# Interface edits in a minibinder against a sunflower ankyrin repeat protein

The target, a putative ankyrin repeat-containing protein from Helianthus annuus: MQNKFQQEENLGGSSNKKTKNRDIHSSLCKFTVKGDWSKAESILKKDKNLVTKAISSDFSTMLHIAVGIGHNEFVKKLLTYINDEQVLQKRDSDGSTALHIAAIVGNKHAAELLVKKNKKLLRITDQNGDEPLHKAYENMHLDTIGYLLKAVKDSGKPTQSSSDVSVGHPNDEIGVRLLVNAISAKQYSKYTY

The starting 63-residue minibinder: QLPFKPLISVILSGDLNAFKAFYEKYKTPENIEELKQFFKIFKEVNGGDSEELDEFLEEIESA

Co-folded model of the target and the binder:
């Protein structure tokens, strides 16, 4: 079907670079799936930017894959290479972050590692408007539900500046909480009758 | 499944009476075990053991 594209080597560095990148991503994906940190790390030391790259057709990064399979020591070591919160917030083809994946599969330990690294992950929604807690609930991973609920409670205290609250921005705290819990719901208007 | 938003709101509130009201409203023979598990989560999230929480847990486990 794409036999014409096998002449990419004749096009010089551009086609050679695409083939090399596909091989690197395929190798990195393989080692991540196997939980082979030593081989994955040898690739990352040559190009740390690979932690930011989608390495599978569903736009999963190394972090998504390791979390989903449950290679938690791999996850722990991989997180030492990730200092940019935007990398932690990368979304796969369903809009899922790695914390969504942890919730979907019930990987409580990875959920703990991810939340400790960046609590903002608790509030990020996927393409359906679902936070990670909702995914853990849908899949009935009770220990992960309990952890995520605890984490949400600990982080959900009002971020009040006393001066900002007094300037007539009604329901900012309530609105934010209701928005987080009710992306599709109109319960705020019913709740306040 | 139990309604997600009301359940989460009740658990985060830490209000035992709110959980009891939720339990009475939504309990069925089919979901009673799930409700027991979510009450255990309610206890864990909201500070563990107290006499009131233990009494209610014993009450619903006998159901």

The site was mostly helical, comprising target residues L133, H134, Y137, E138, L142, I145, G146, L149, K150, V152 and K153, with E131, M140, T159 and Q160 in loops. The binder met it with its N-terminal loop and helices 1 and 3. Below, residues numbered above 100 belong to the target and all others to the binder.

All structures and binding outcomes were estimated by computation, and none was measured. Each candidate was built from and compared with the incumbent, the best design up to that point.

## L2F/L7I

L2F/L7I was predicted to bind worse than the starting design. F2, in the N-terminal loop, kept the backbone hydrogen bond to Y137, and I7 in helix 1 only grazed that tyrosine, as L7 had. The binder shifted, but these contacts did not explain the decline.

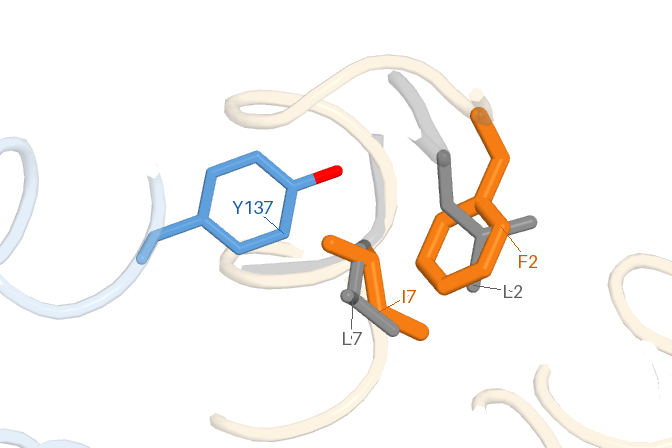
L2F/L7I near Y137, with old side chains in gray, new ones in orange and target residues in blue. These views use one predicted model apiece and draw its polar contacts as dashes; the description keeps to bonds found in a majority of the models.

## L2H/F4H

L2H/F4H was predicted to be severely damaging, and no reliable binding arrangement emerged. F4, in helix 1, had rested against L133, H134 and Y137. Histidine is smaller and more polar, so it may have covered that patch poorly, although the edit at L2 could also have contributed.

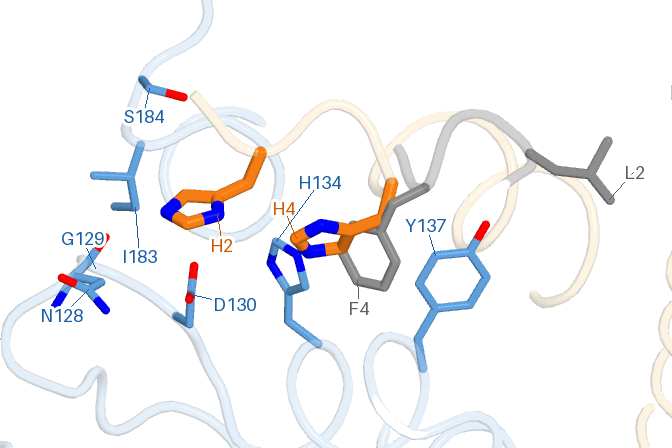
L2H/F4H laid onto the incumbent's pose, with target residues including H134 and Y137.

## Q1L/F4M

Q1L/F4M was far inferior by the score and could not be placed with confidence. Q1 had lain against Y137, next to the patch covered by F4. Methionine kept position 4 hydrophobic but lacked a flat ring, suggesting that shape mattered there, though Q1L was not tested separately.

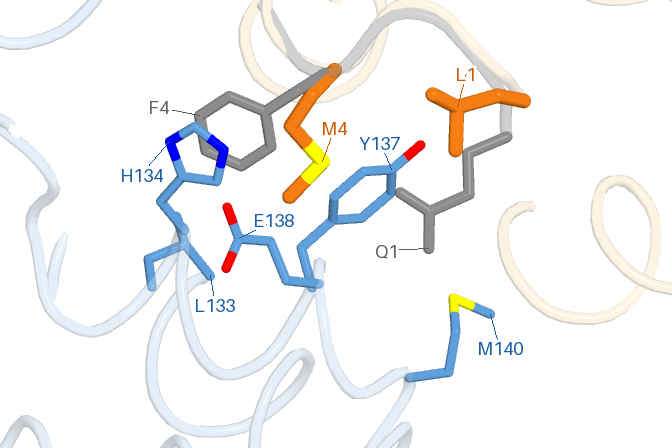
Q1L/F4M laid onto the incumbent's pose near L133, H134 and Y137.

## Q1M/F4Y

Q1M/F4Y was predicted to bind better and became the incumbent. Y4 retained the ring contacts with L133, H134 and Y137 and added a hydrogen bond to the H134 backbone, while M1 gave up steady contact with Y137. As the binder resettled, L12 gained a backbone hydrogen bond to K153, and V45 also reached that lysine. The new hydroxyl was a plausible source of the gain, but was not isolated.

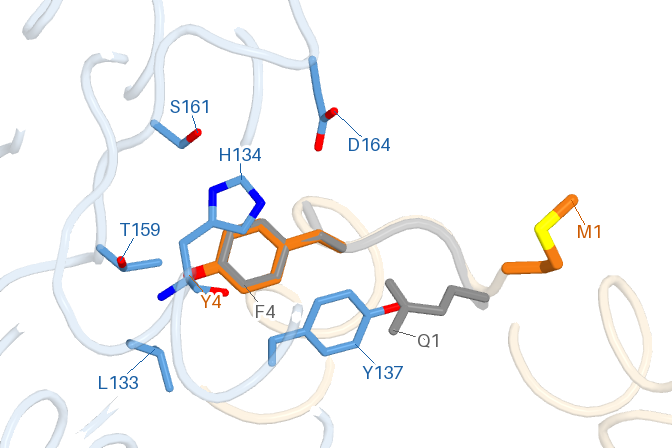
Q1M/F4Y near L133, H134 and Y137, with the old binder laid onto the new pose.

## K5R/F38M

K5R/F38M was predicted to be advantageous, and both edits were carried forward. K5, in helix 1, had only brushed D164, V165 and V176, whereas R5 formed a salt bridge with E131. In helix 3, F38 had touched Y137, M140, L142 and I145, but M38 touched just Y137.

In the adjusted pose, Y4 hydrogen-bonded to E131, L7 settled against Y137 and E34 hydrogen-bonded to Y137, while L12 lost its backbone bond to K153. The new interactions may have outweighed the reduced packing at position 38.

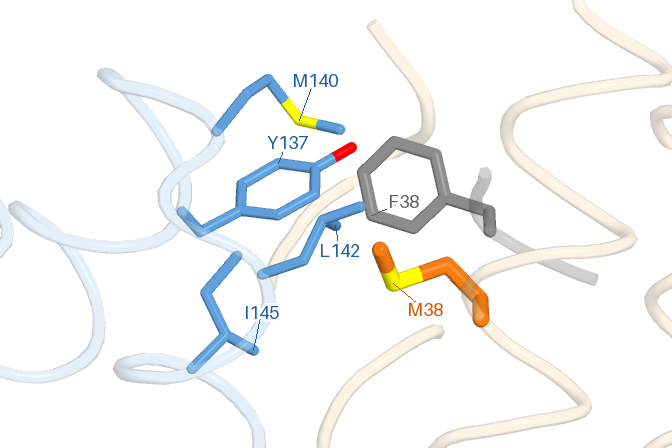
F38M beside Y137, M140, L142 and I145.

## L2Y/L12A

L2Y/L12A was predicted to be highly deleterious, leaving no dependable model of the complex. L12, in helix 1, had nestled against L149, V152 and K153. Alanine was probably too short to cover that largely nonpolar surface, though the bulkier Y2 may have shared the blame.

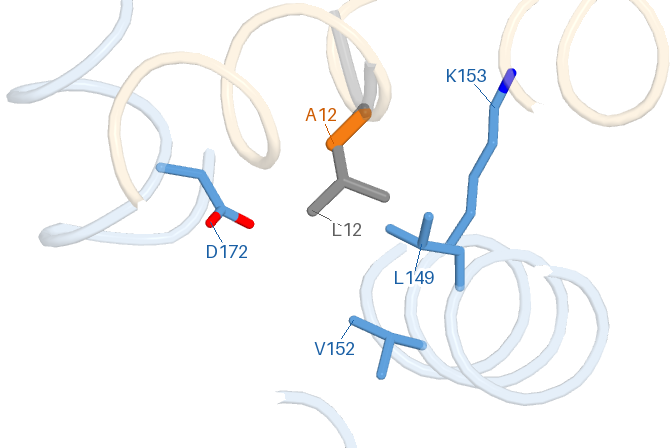
L12A laid onto the incumbent's pose near L149, V152 and K153.

## S13A/N46D

S13A/N46D was inferior by the score. Position 13 in helix 1, previously free of the target, now met V176. In helix 3, D46 turned the N46 hydrogen bond with K153 into a salt bridge, and E44 paired with K150 as the binder moved. These gains did not explain the result, although exposed salt bridges often contribute little because water competes for both charges.

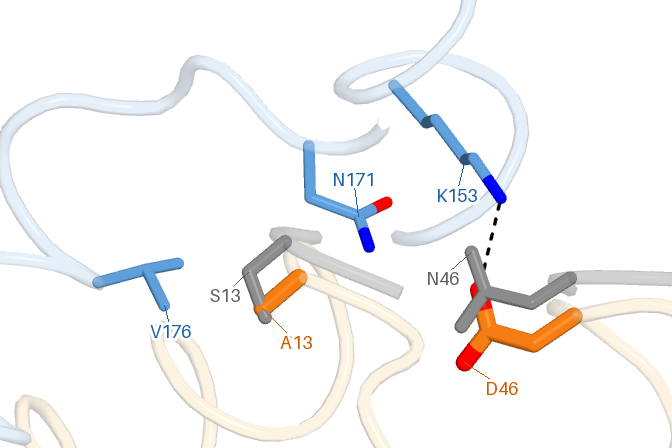
S13A/N46D with K153, N171 and V176.

## P6I/L7H

P6I/L7H was predicted to bind much worse, and its placement was uncertain. L7 had lain against Y137, where a polar histidine may have been a poor substitute. P6 had made no lasting target contact, but replacing a proline could have altered the start of helix 1.

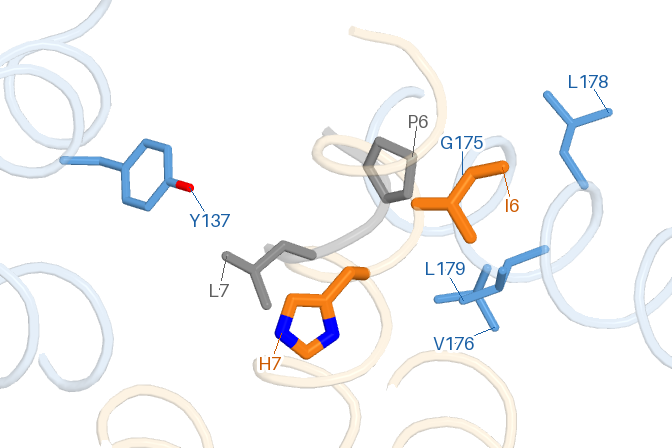
P6I/L7H laid onto the incumbent's pose, with target residues including Y137, V176 and L179.

## Y4F/S9D

Y4F/S9D was predicted to be about neutral, and the incumbent stayed. F4 kept the ring contacts but lost the hydrogen bonds to E131 and the H134 backbone. Position 9 in helix 1 stayed clear of the target, and a shift cost the M1 contact with M140 and the L12 contact with V152. The hydroxyl thus appeared dispensable, unless D9 offset its loss.

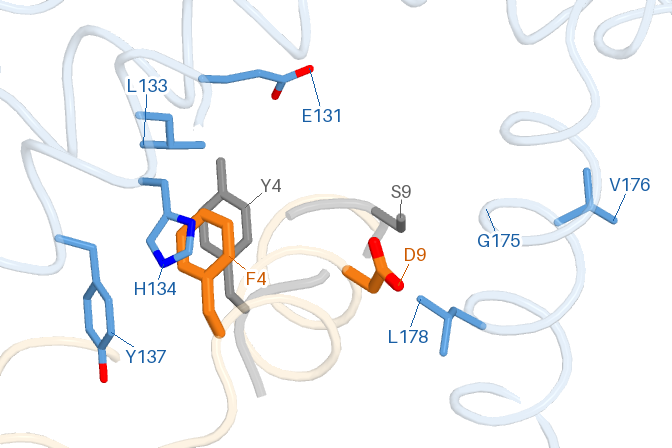
Y4F/S9D with target residues including E131, L133, H134 and Y137.

## S13D/N46L

S13D/N46L was predicted to be damaging. D13, like the serine, had no stable partner on the target. L46 could not hydrogen-bond to K153 and scarcely reached it. Losing that bond may have hurt, even though I41 gained contact with L142 in the altered pose.

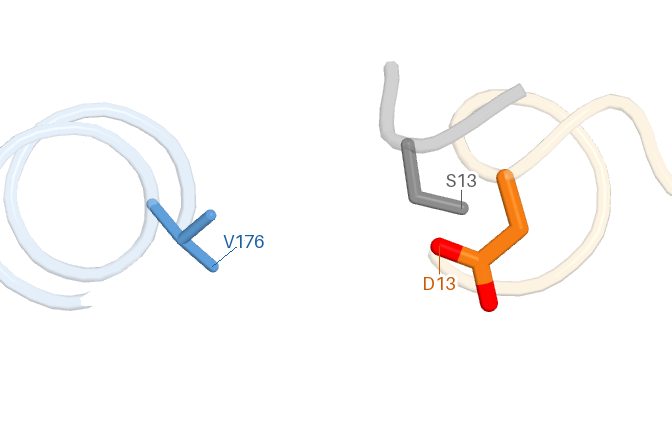
S13D near V176.

## R5K/V10I

R5K/V10I was predicted to bind worse. Lysine kept the positive charge but lost the E131 salt bridge, and I10 in helix 1 lost valine's faint contact with L179. The binder moved, bringing I41 against L142 but breaking the Y4 bond to E131 and the M1 contact with M140. Arginine's longer reach and broader hydrogen-bonding group probably suited E131 better.

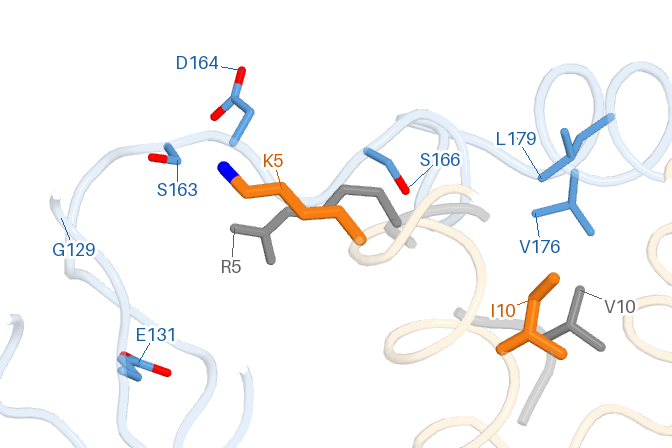
R5K/V10I with target residues including E131, V176 and L179.

## F22L/E34Y

F22L/E34Y was far inferior by the score. In helix 3, Y34 kept the contacts with Y137 and M140 and added L142, but its hydrogen bond went to the backbone of Y137 rather than the side chain. I41 also reached G146 as the pose changed. The contacts did not account for so large a drop. Position 22 in helix 2 lay outside the interface, where shrinking it might have loosened the binder's own fold.

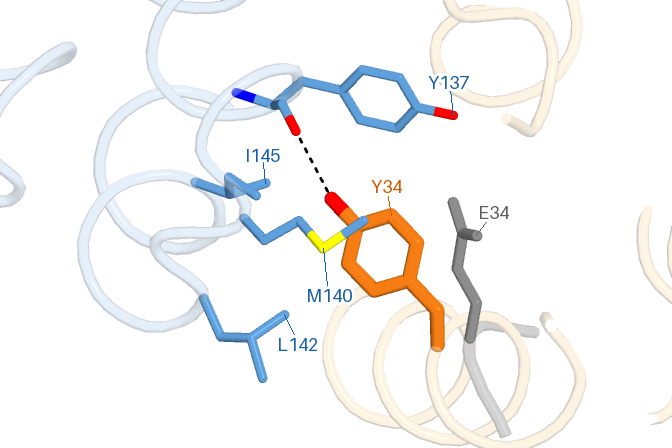
E34Y beside Y137, M140, L142 and I145.

## L2Q/Y4E

L2Q/Y4E was predicted to be strongly deleterious, with no trustworthy pose. Glutamate removed the ring that had covered L133, H134 and Y137 and put a negative charge near E131, both likely penalties. The effect of L2Q, where the backbone had bonded to Y137, could not be separated out.

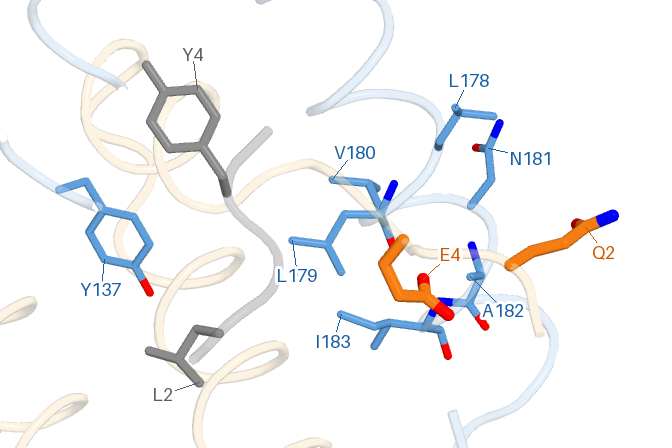
L2Q/Y4E laid onto the incumbent's pose, with target residues including Y137 and L179.

## L12R/Q37A

L12R/Q37A was predicted to bind far worse and yielded no convincing complex. Arginine brought a positive charge to the L149/V152 patch, right beside K153, where repulsion was plausible. In helix 3, alanine removed most of the side chain that had leaned on L142.

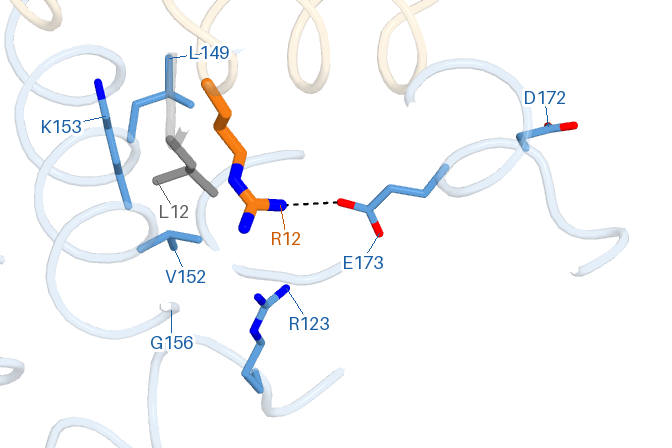
L12R with target residues including L149, V152 and K153.

## L12A/I41F

For L12A/I41F, the predicted damage was again severe, and the binder's position was unresolved. I41 in helix 3 had contacted I145, where phenylalanine may have been too bulky. L12A had now fared very poorly with different accompanying edits, strengthening the inference that L149 and V152 needed a sizeable hydrophobic partner.

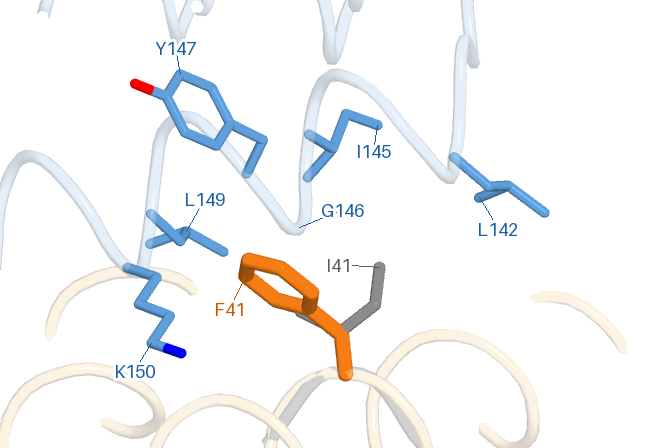
I41F laid onto the incumbent's pose, with target residues including L142, I145 and L149.

## S9D/K25Q

S9D/K25Q was superior by the score and became the incumbent. Neither position 9 in helix 1 nor position 25 in helix 2 engaged the target consistently, before or after. The binder shifted and I41 gained L142, but inferior candidates had gained that contact too, so it did not explain the improvement. Both edits made the binder more negative, and any benefit was probably indirect.

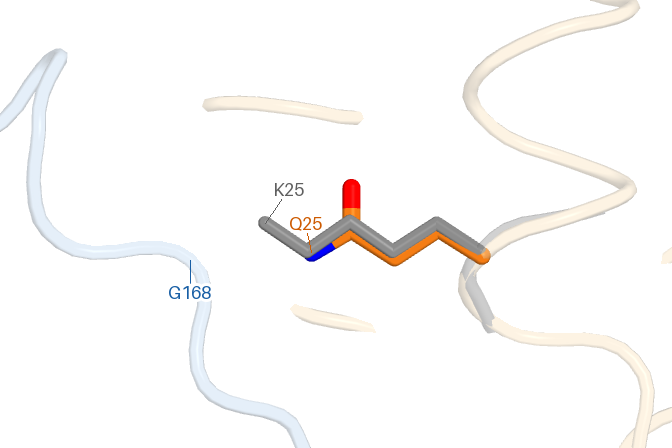
K25Q near G168, with the old binder laid onto the new pose.

## P6R/Y26H

P6R/Y26H was predicted to be very damaging, although neither site held a steady target contact in either form. The binder repositioned, losing the M1 contact and L2 backbone bond with Y137, along with the Y4 contact with L133. New links from R5 to D130, I8 to H134 and the L12 backbone to K153 did not compensate. P6 or helix 2's Y26 may have supported the shape that presented the N-terminus.

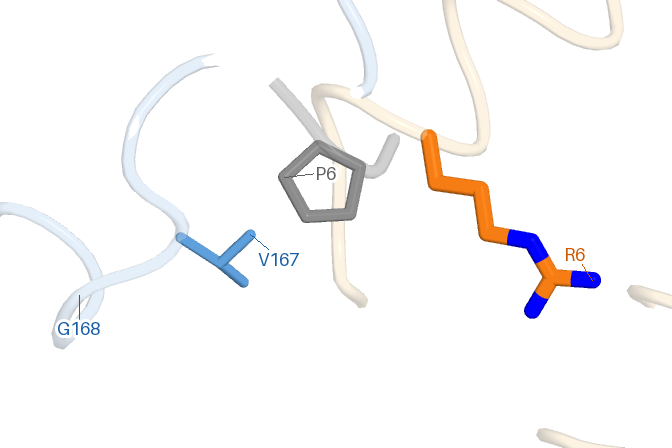
P6R near V167 and G168.

## I8S/D9Q

I8S/D9Q was predicted to bind much worse. I8, in helix 1, had spanned L133 and L149, whereas S8 touched and hydrogen-bonded to Y137 instead. Q9 picked up V176. In the new pose, M1 and L2 lost their hold on Y137, and Y4 left L133. A small polar residue seemed a poor replacement for the hydrophobic link between the target's leucines.

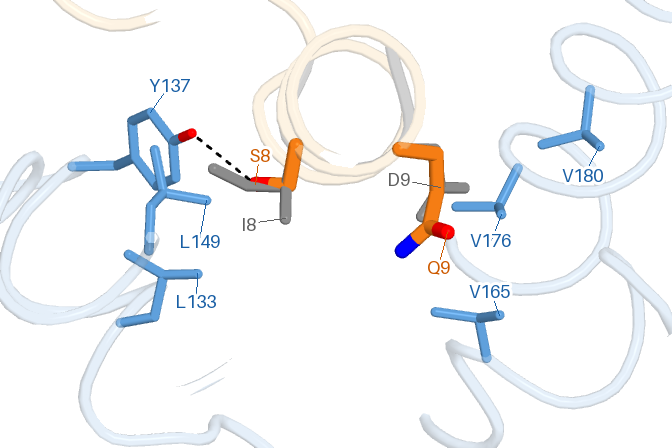
I8S/D9Q with target residues including L133, Y137, L149 and V176, with the old binder laid onto the new pose.

## The final design and what the target favored

The best design carried Q1M/F4Y/K5R/S9D/K25Q/F38M. It was predicted to bind far better than the start, with a confidently modelled interface.

Its sequence: MLPYRPLIDVILSGDLNAFKAFYEQYKTPENIEELKQMFKIFKEVNGGDSEELDEFLEEIESA

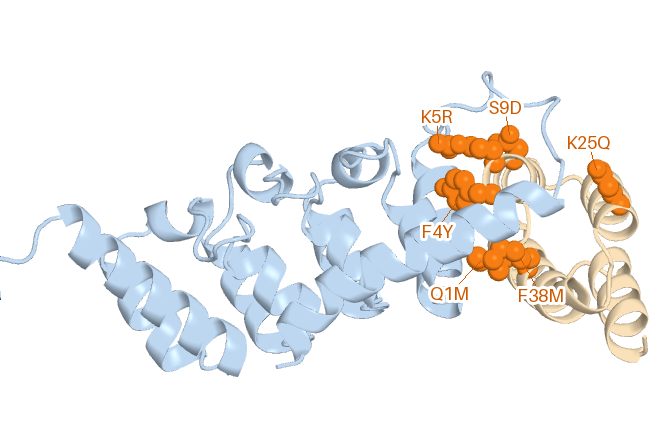
The final complex, with the target in pale blue, the binder in pale orange and side chains that differ from the start as orange spheres.

Because the edits came in pairs, preferences at single positions remained inferences. The predictions favored an aromatic tyrosine or phenylalanine at position 4 over L133, H134 and Y137, and arginine at position 5 facing E131. Target Y137 was the hub, met also by M1, the L2 backbone, L7, E34 and M38. Along helix 1, sizeable aliphatic side chains at 8, 11 and 12 covered L149 and neighboring nonpolar surface. In helix 3, Q37 and I41 met L142, V45 met L149, and a neutral, polar N46 at K153 appeared in better designs than aspartate or leucine did.

The predictions disfavored small or polar residues at 8, small or charged ones at 12, and histidine, methionine or glutamate at 4. They also argued for caution with L2, P6, L7, added bulk at 34 or 41, and the helix 2 aromatics F22 and Y26. Extra contacts or salt bridges alone did not reliably improve predicted binding.